Student: The target is bacterial ATP synthase subunit delta: MAKTSPKQYAVALYEAAKDLSGKELASVLKDFVSIIARDHKLKQAGKIVEEFLHHGKKQEGIMEIEITSARELDDKTVEKIKNSFGDKVEATVKIDEEILGGIKIKTDDKILDGSLKTQLLKLKESII

The starting nanobody, numbered sequentially, is: EVQLVESGGGLVQAGGSLRLSCVASGIDFDENPFAWYRQPPGNERDWVATILPDLILYADSVKGRFTVSRDNAKNTLYLQMNSLEPEDTATYYCWDTTNKIWGQGTLVTVSS

Computed backbone of the complex, before any changes:
């Protein structure tokens, strides 16, 4: 079945490529593309690239967070949230009125869910 | 706990061949990506090859001369080195790319 995930391909490619430049890098990338085409994995290429970029940012100490809010957040609030996670943080802000209020923050490792929707669901569970 | 142990290094004359082994323990070996690196005396580690179940990539400097393989039954990686040159002199390491664990290394010396 799926013996090697897109993430595993991306990590392996990153490790091979990080110390290369110019002609050597181009050669390795050409070999990589040729192999995934031969193995009929081209439709996974987009996911592999996405995982490659993500892995590179982690190696540079960049934390990626996704902030979901019911309403628009001003830049000051976004910066305060980013600063609570560290010095090198890239944030994507997403508006989802379905959460009703509050915010939800997703990282690679966990979800911090302070949304009103989740709080109401937890209250419902505690009454039942 | 992940452990990698390299072996098979030694002294060989230019033009010769040598096979290195890397025995892995404490890991789901079959699907894990691994790499071979080498560190020439007084220099930084250089990438040599990367191996996945379905993909092998080689550095240009070793392509055609080195072959990586794996034996899943023995949890062992191999590096077959042919047509060795003095520039191949280095300590060779295997690398677990997922857990970021190095082996202890095995020294290969190629004399002219």
């Amino acid at each position: 079945m799926a013996k090697t995930s897109p993430k595993q391909y991306a990590v392996a490619l990153y490790e091979a490529a990080k110390d290369l430049s110019g002609k050597e890098l181009a050669s390795v990338l050409k070999d990589f593309v040729s192999i995934i085409a031969r193995d009929h994995k081209l439709k996974q290429a987009g996911k592999i690239v996405e995982e490659f970029l993500h892995h590179g940012k982690k190696q540079e100490g960049i934390m990626e967070i996704e902030i979901t809010s019911a309403r628009e957040l001003d830049d000051k609030t976004v910066e305060k949230i980013k600063n609570s996670f560290g010095d090198k943080v890239e944030a994507t802000v997403k508006i989802d009125e379905e959460i009703l209020g509050g915010i939800k923050i997703k990282t690679d490792d966990k979800i911090l869910d302070g949304s009103l929707k989740t709080q109401l669901l937890k209250l419902k569970e505690s009454i039942i | 706990e992940v452990q990698l142990v390299e072996s098979g290094g030694g002294l060989v004359q230019a033009g010769g061949s040598l096979r290195l082994s890397c025995v892995a323990s404490g890991i789901d070996f079959d699907e894990n990506p691994f790499a071979w690196y080498r560190q020439p005396p007084g220099n930084e580690r250089d990438w040599v090859a990367t191996i996945l179940p379905d993909l092998i990539l080689y550095a240009d400097s070793v392509k055609g001369r080195f072959t990586v393989s794996r034996d899943n039954a023995k949890n062992t990686l191999y590096l077959q080195m042919n047509s060795l040159e003095p520039e191949d002199t280095a300590t060779y390491y295997c690398w677990d790319t997922t857990n970021k664990i190095w082996g202890q290394g095995t020294l290969v010396t190629v004399s002219s």

Tutor: Every structure and binding outcome here is a computed prediction, not a measurement.

Student: The first round is E31D/L52N/D54E. Binder E31 makes a backbone hydrogen bond with target Q8, L52 rests on target Y9 and A12, and D54 forms a salt bridge with target K41. Which direction does binding move?

Tutor: It is predicted to stay about flat. The variant has no reliable placement on the target, and the start remains the working design.

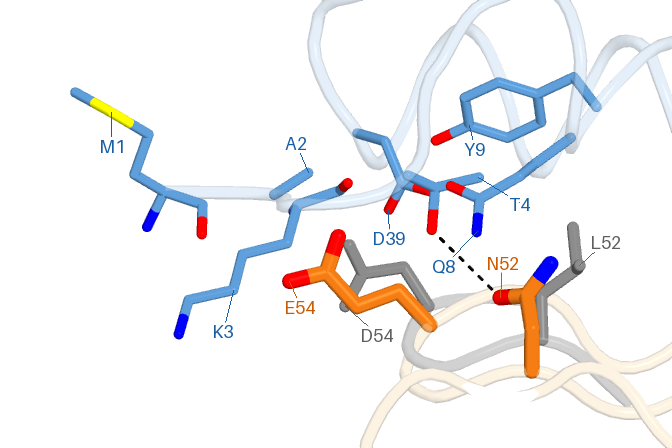
D54E and L52N near target Q8, Y9 and D39, with old side chains gray, new ones orange and target residues blue. In every panel, a dashed line is a polar contact in that particular model; the discussion ignores those that don't recur across predictions.

Student: How does D54K/L57I/T97Q change affinity? D54 pairs with target K41, L57 lies against target D31 and F32, and T97 against target E15.

Tutor: The prediction lowers it, with the binding position uncertain. Lysine at 54 could repel K41, though that is only an inference.

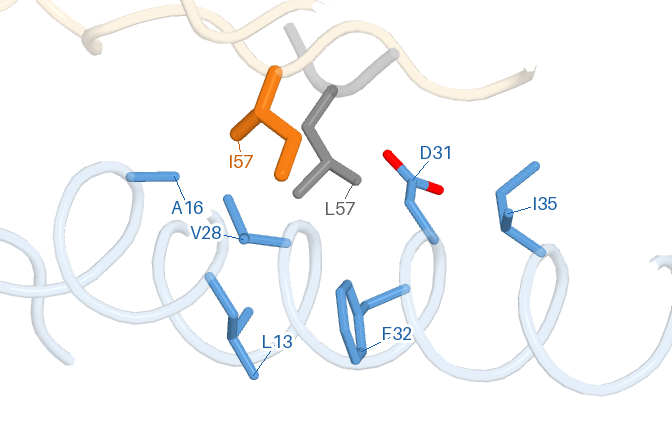
L57I near target V28, D31 and F32.

Student: Does E31D/D54E, at the contacts with target Q8 and K41, gain or lose affinity?

Tutor: It is predicted to lose. Both charges survive, so side-chain length may matter, but there is no dependable structure to check.

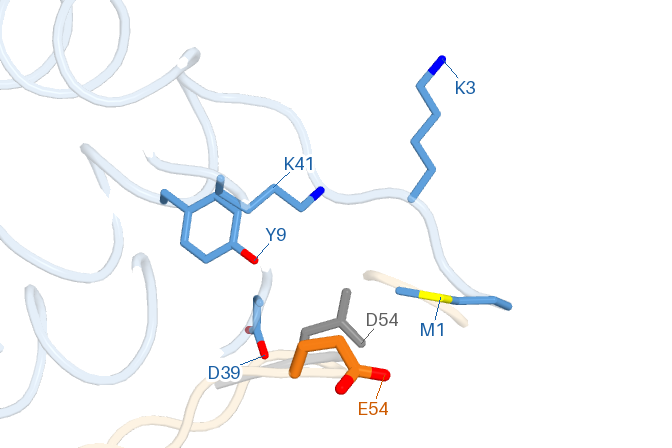
D54E near target Y9, D39 and K41.

Student: Is P53G/D54E/K100E a gain or a loss? P53 grazes target T4, D54 pairs with target K41, and K100 hydrogen-bonds to target Q59.

Tutor: A predicted loss, with no clear docking. Glycine may loosen the CDR2 loop.

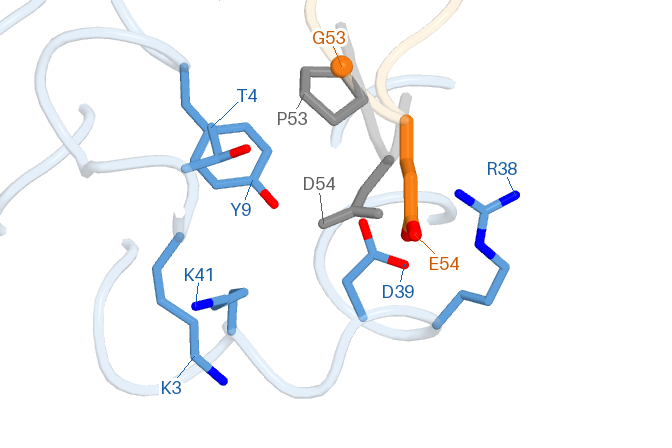
D54E and P53G near target T4, D39 and K41.

Student: Does L52F/L57H/Y58S help or harm? The leucines cover target Y9, A12, D31 and F32, and Y58 brushes target V28.

Tutor: It harms modelled binding and leaves the placement doubtful. Polar histidine may be a poor neighbour for F32.

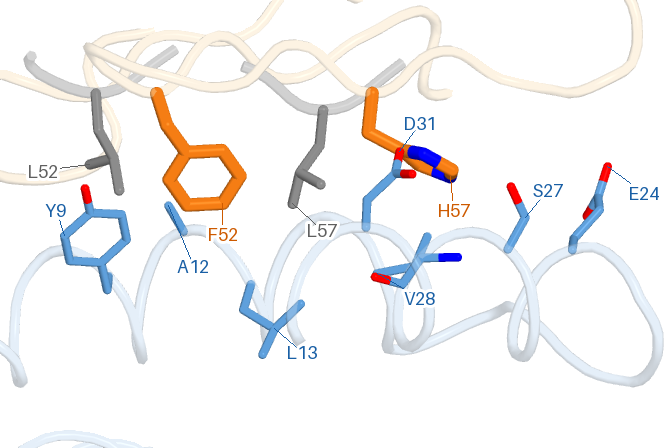
L57H and L52F near target Y9, A12 and D31.

Student: Which way does binding go with D54E/L55I/K100Y? D54 and K100 reach target K41 and Q59, while L55 nestles among target Y9, F32 and I35.

Tutor: Downward, as computed. Isoleucine branches closer to the backbone and might fit that patch less well, but the geometry is unresolved.

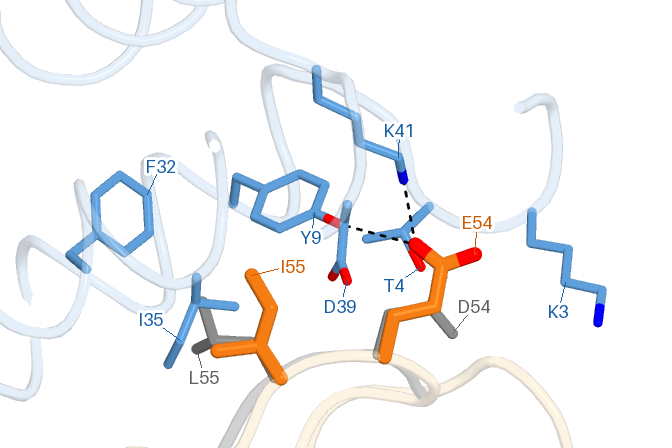
D54E and L55I near target Y9, F32 and I35.

Student: What does P33A/L52M/D54N do to affinity? P33 skims target Q8 and A12, L52 meets target Y9 and A12, and D54 pairs with target K41.

Tutor: It is expected to lower it. No trustworthy contacts emerge to explain why.

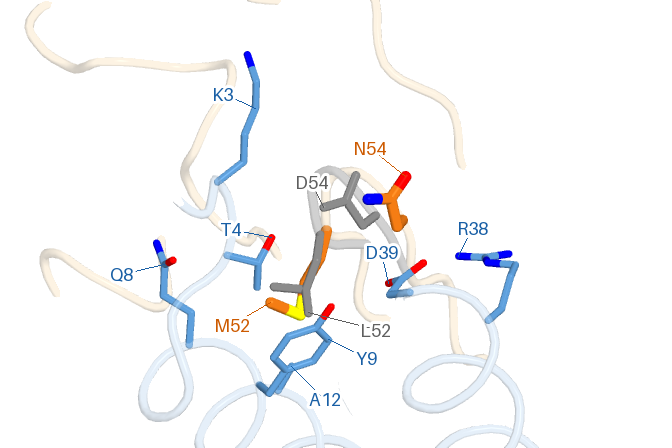
D54N and L52M near target Y9, A12 and R38.

Student: Does P33K/L52F/Y58F gain or lose? P33 and Y58 lightly touch target Q8, A12 and V28, and L52 sits on target Y9 and A12.

Tutor: It loses predicted affinity and finds no settled position. Lysine may be too long and charged to sit beside A12.

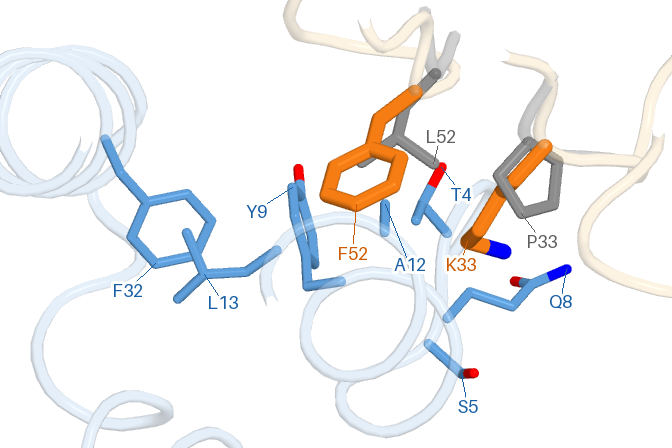
L52F and P33K near target Q8, Y9 and A12, overlaid on the earlier design's pose.

Student: Gain or loss for E31R/D54Q/L57Y? The old residues contact target Q8, K41, and D31 with F32, respectively.

Tutor: Seemingly a loss in the prediction. Charge and bulk change together, and the uncertain structure cannot separate them.

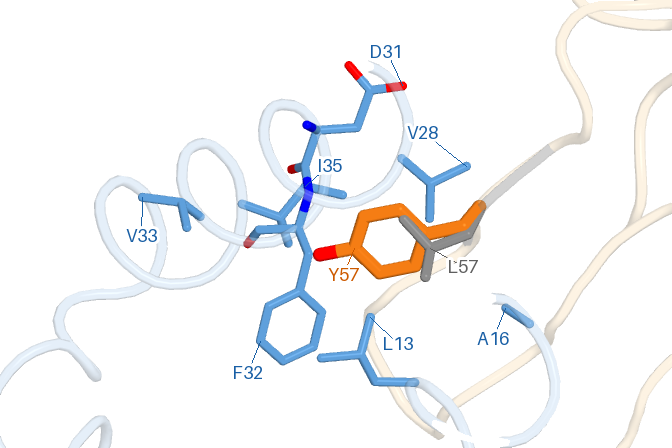
L57Y near target V28, D31 and F32, overlaid on the earlier design's pose.

Student: Does T50L/K100E help or harm? T50 touches target A12, and K100 bonds to target Q59.

Tutor: It is predicted to harm, again without a credible placement. Leucine may crowd A12. The start is still the working design.

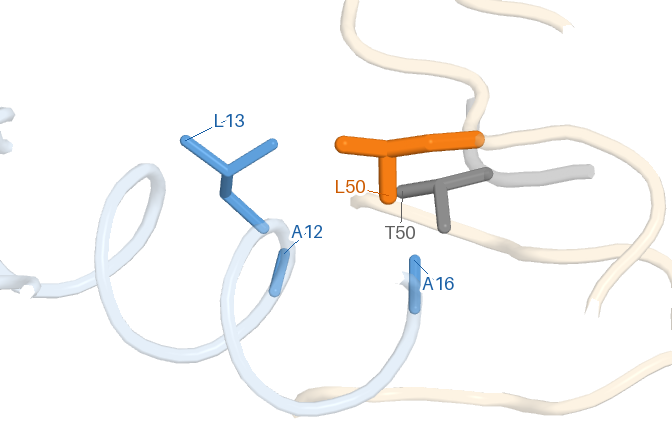
T50L near target A12, L13 and A16.

Student: Where does binding move with P33V/W95Y/T98D? P33 grazes target Q8 and A12, W95 grazes target E15, and T98 has no lasting contact.

Tutor: Sharply upward in the prediction, so this becomes the working design. Binder V33 sits against target Q8, V11 and A12, and Y95 against E15. D54 gains contact with target Y9, while D98 has no steady partner. The new side chains plausibly fit the helix more closely, though none earns the credit alone.

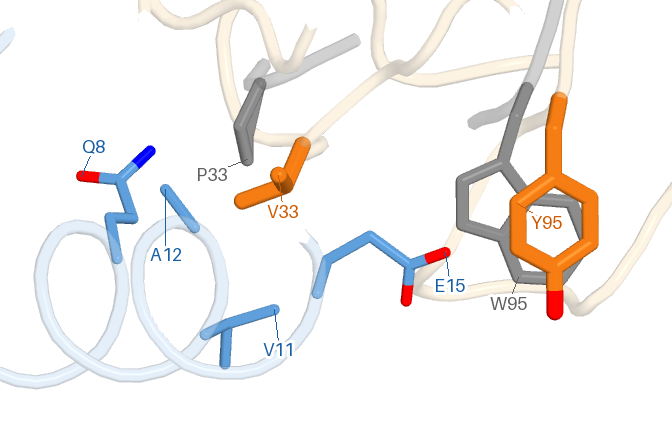
P33V and W95Y with target Q8, V11, A12 and E15.

Student: How does L55P/L57Y/T97S affect affinity? The leucines cover target Y9, D31, F32 and I35, and T97 meets target E15.

Tutor: Predicted affinity falls steeply, and the placement becomes unreliable. Proline may distort CDR2 while giving up leucine's hydrophobic reach.

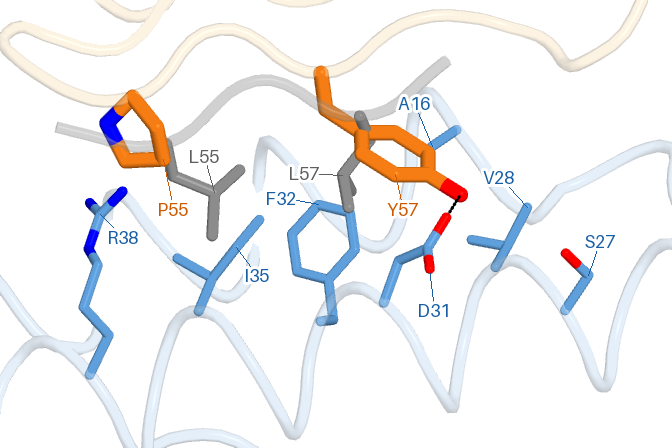
L57Y and L55P near target D31, F32 and I35.

Student: Does E31D/L52F gain or lose? Binder E31 has its backbone bond with target Q8, and L52 now touches target Q8, Y9 and A12.

Tutor: Neither, by prediction, so the working design stays. The backbone bond persists, and F52 meets target T4, Y9 and A12. Binder Y95 and D98 gain hydrogen bonds to E15 and Q8, but binder Y37 loses one to E15, and contacts at V11 and A12 thin out. The changes may cancel.

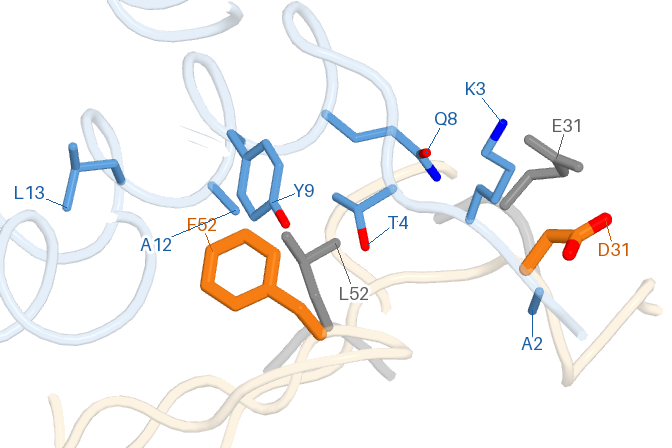
L52F and E31D near target T4, Q8, Y9 and A12.

Student: Is E31H/L57E a gain or a loss? E31 bonds with target Q8, and L57 lies on target D31 and F32.

Tutor: A large predicted loss, with no convincing docking. Glutamate would put a negative charge beside target D31 and hydrophobic F32, probably suiting neither.

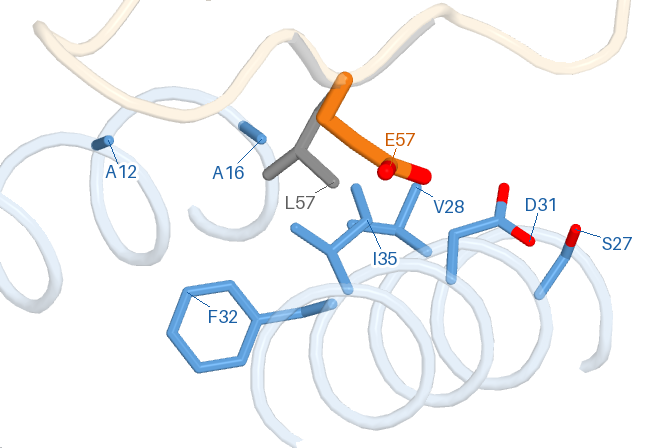
L57E near target D31, F32 and I35, overlaid on the earlier design's pose.

Student: Does D30E/L57W/Y95L help or harm? D30 touches target M1, L57 target D31 and F32, and Y95 target E15.

Tutor: It harms computed binding. W57 spreads from target A12 to I35 and hydrogen-bonds to target D31. However, E30 loses M1, L95 only skims E15, and binder W47 loses target L20 and V28. The bulky ring may displace its neighbours, so more contact at one position need not help.

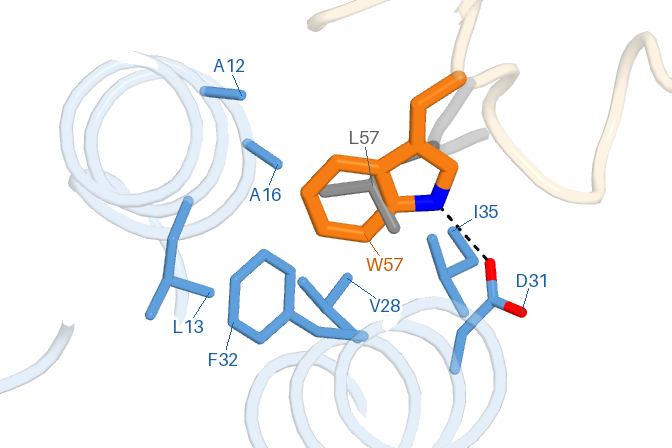
L57W among target A12, A16, D31, F32 and I35.

Student: Which way with E31D/L52F/D54E? E31 and L52 meet target Q8, Y9 and A12. D54 now hydrogen-bonds to target T4 and Y9, leans on Y9, pairs with K41 and lies near like-charged D39.

Tutor: Downward, in the prediction. Positions 31 and 52 behave as in E31D/L52F, which was flat, so D54E looks responsible. Glutamate keeps the hydrogen bonds and salt bridge and escapes D39, but no longer leans on Y9. Its extra length may spoil the fit.

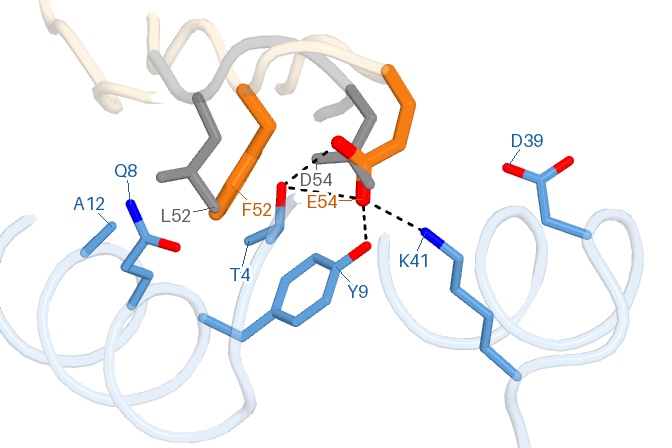
D54E and L52F near target T4, Y9, D39 and K41.

Student: What happens to affinity with E31D/T97V? E31 bonds with target Q8, and T97 rests on target E15.

Tutor: It is predicted to rise, making this the working design. Both contacts persist, so they don't explain the gain. Swapping threonine's hydroxyl for a methyl may suit the carbon stretch of E15, but the mutations aren't separated.

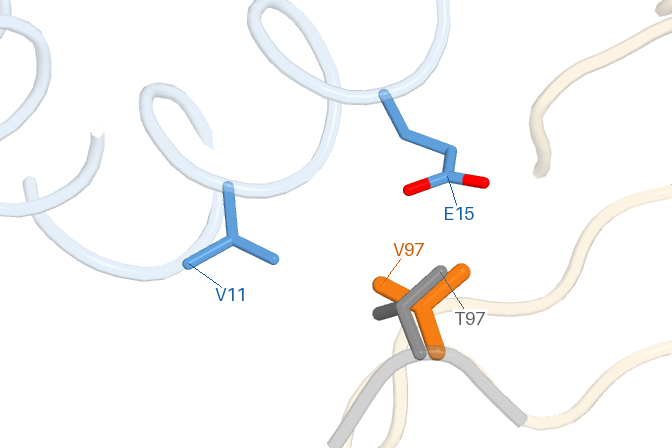
T97V beside target V11 and E15.

Student: Does L55F/I56R/Y95P gain or lose? L55 sits among target Y9, F32 and I35, I56 brushes I35, and Y95 lies on target E15.

Tutor: It loses heavily in the prediction, with no secure placement. Phenylalanine may overfill the patch, and proline may disrupt the base of CDR3.

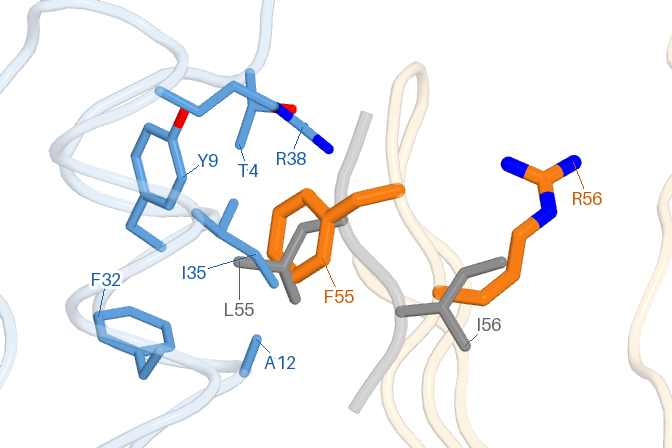
L55F and I56R near target Y9, F32, I35 and R38.

Student: Gain or loss for L52F/P53D/D54N? L52 touches target Q8, Y9 and A12, P53 has no regular partner, and D54 engages target T4, Y9 and K41, close to D39.

Tutor: A predicted gain, and it is carried forward. F52 rests on Q8 and Y9, D53 grazes Y9, and N54 trades the old contacts for a backbone hydrogen bond with target R38. Binder N32 and D98 now reach target K3. Removing the charge near D39 may help, but D54N and L52F each appeared in losing variants, so context seems to matter.

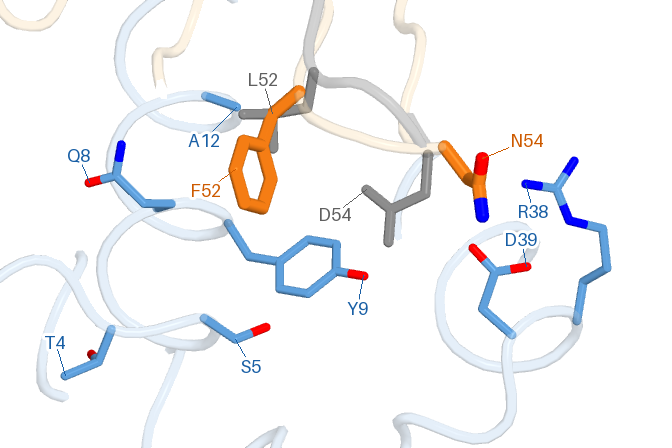
D54N and L52F near target Q8, Y9, R38 and D39.

Student: Which design is best overall?

Tutor: That one, with a confident modelled interface and far better predicted binding than the start. It carries E31D/P33V/L52F/P53D/D54N/W95Y/T97V/T98D: EVQLVESGGGLVQAGGSLRLSCVASGIDFDDNVFAWYRQPPGNERDWVATIFDNLILYADSVKGRFTVSRDNAKNTLYLQMNSLEPEDTATYYCYDVDNKIWGQGTLVTVSS

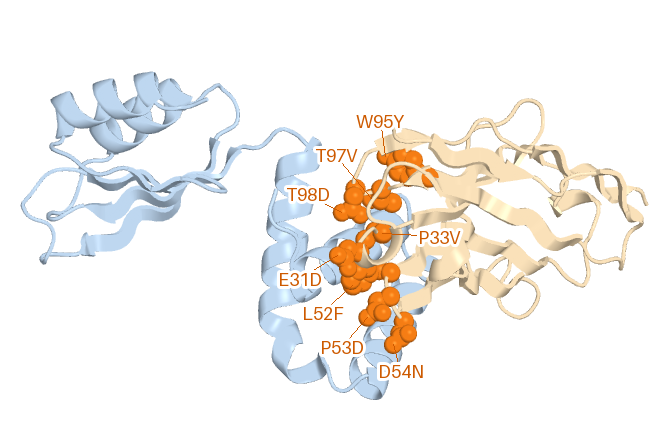
The whole final complex, target pale blue and binder pale orange, with side chains that differ from the start as orange spheres.

Student: So what does this target want from a binder?

Tutor: The predictions favor hydrophobic cover for its helices: leucines at binder 55 and 57 against target Y9, L13, A16, F32 and I35, with W47 over A16, L20 and V28. Along target Q8 to E15, they favor compact V33, T50 and V97, with aromatic Y37, F52 and Y95.

Polar contacts complete the interface. Binder N32 and D98 meet target K3, binder D31 and N54 make backbone bonds with Q8 and R38, and binder D60 and K63 hold target S27, with K63 also pairing with target D31.

The predictions disfavor glutamate at 54. Replacing either leucine, or putting leucine or proline at 95, also always accompanied a loss, though those mutations never came alone.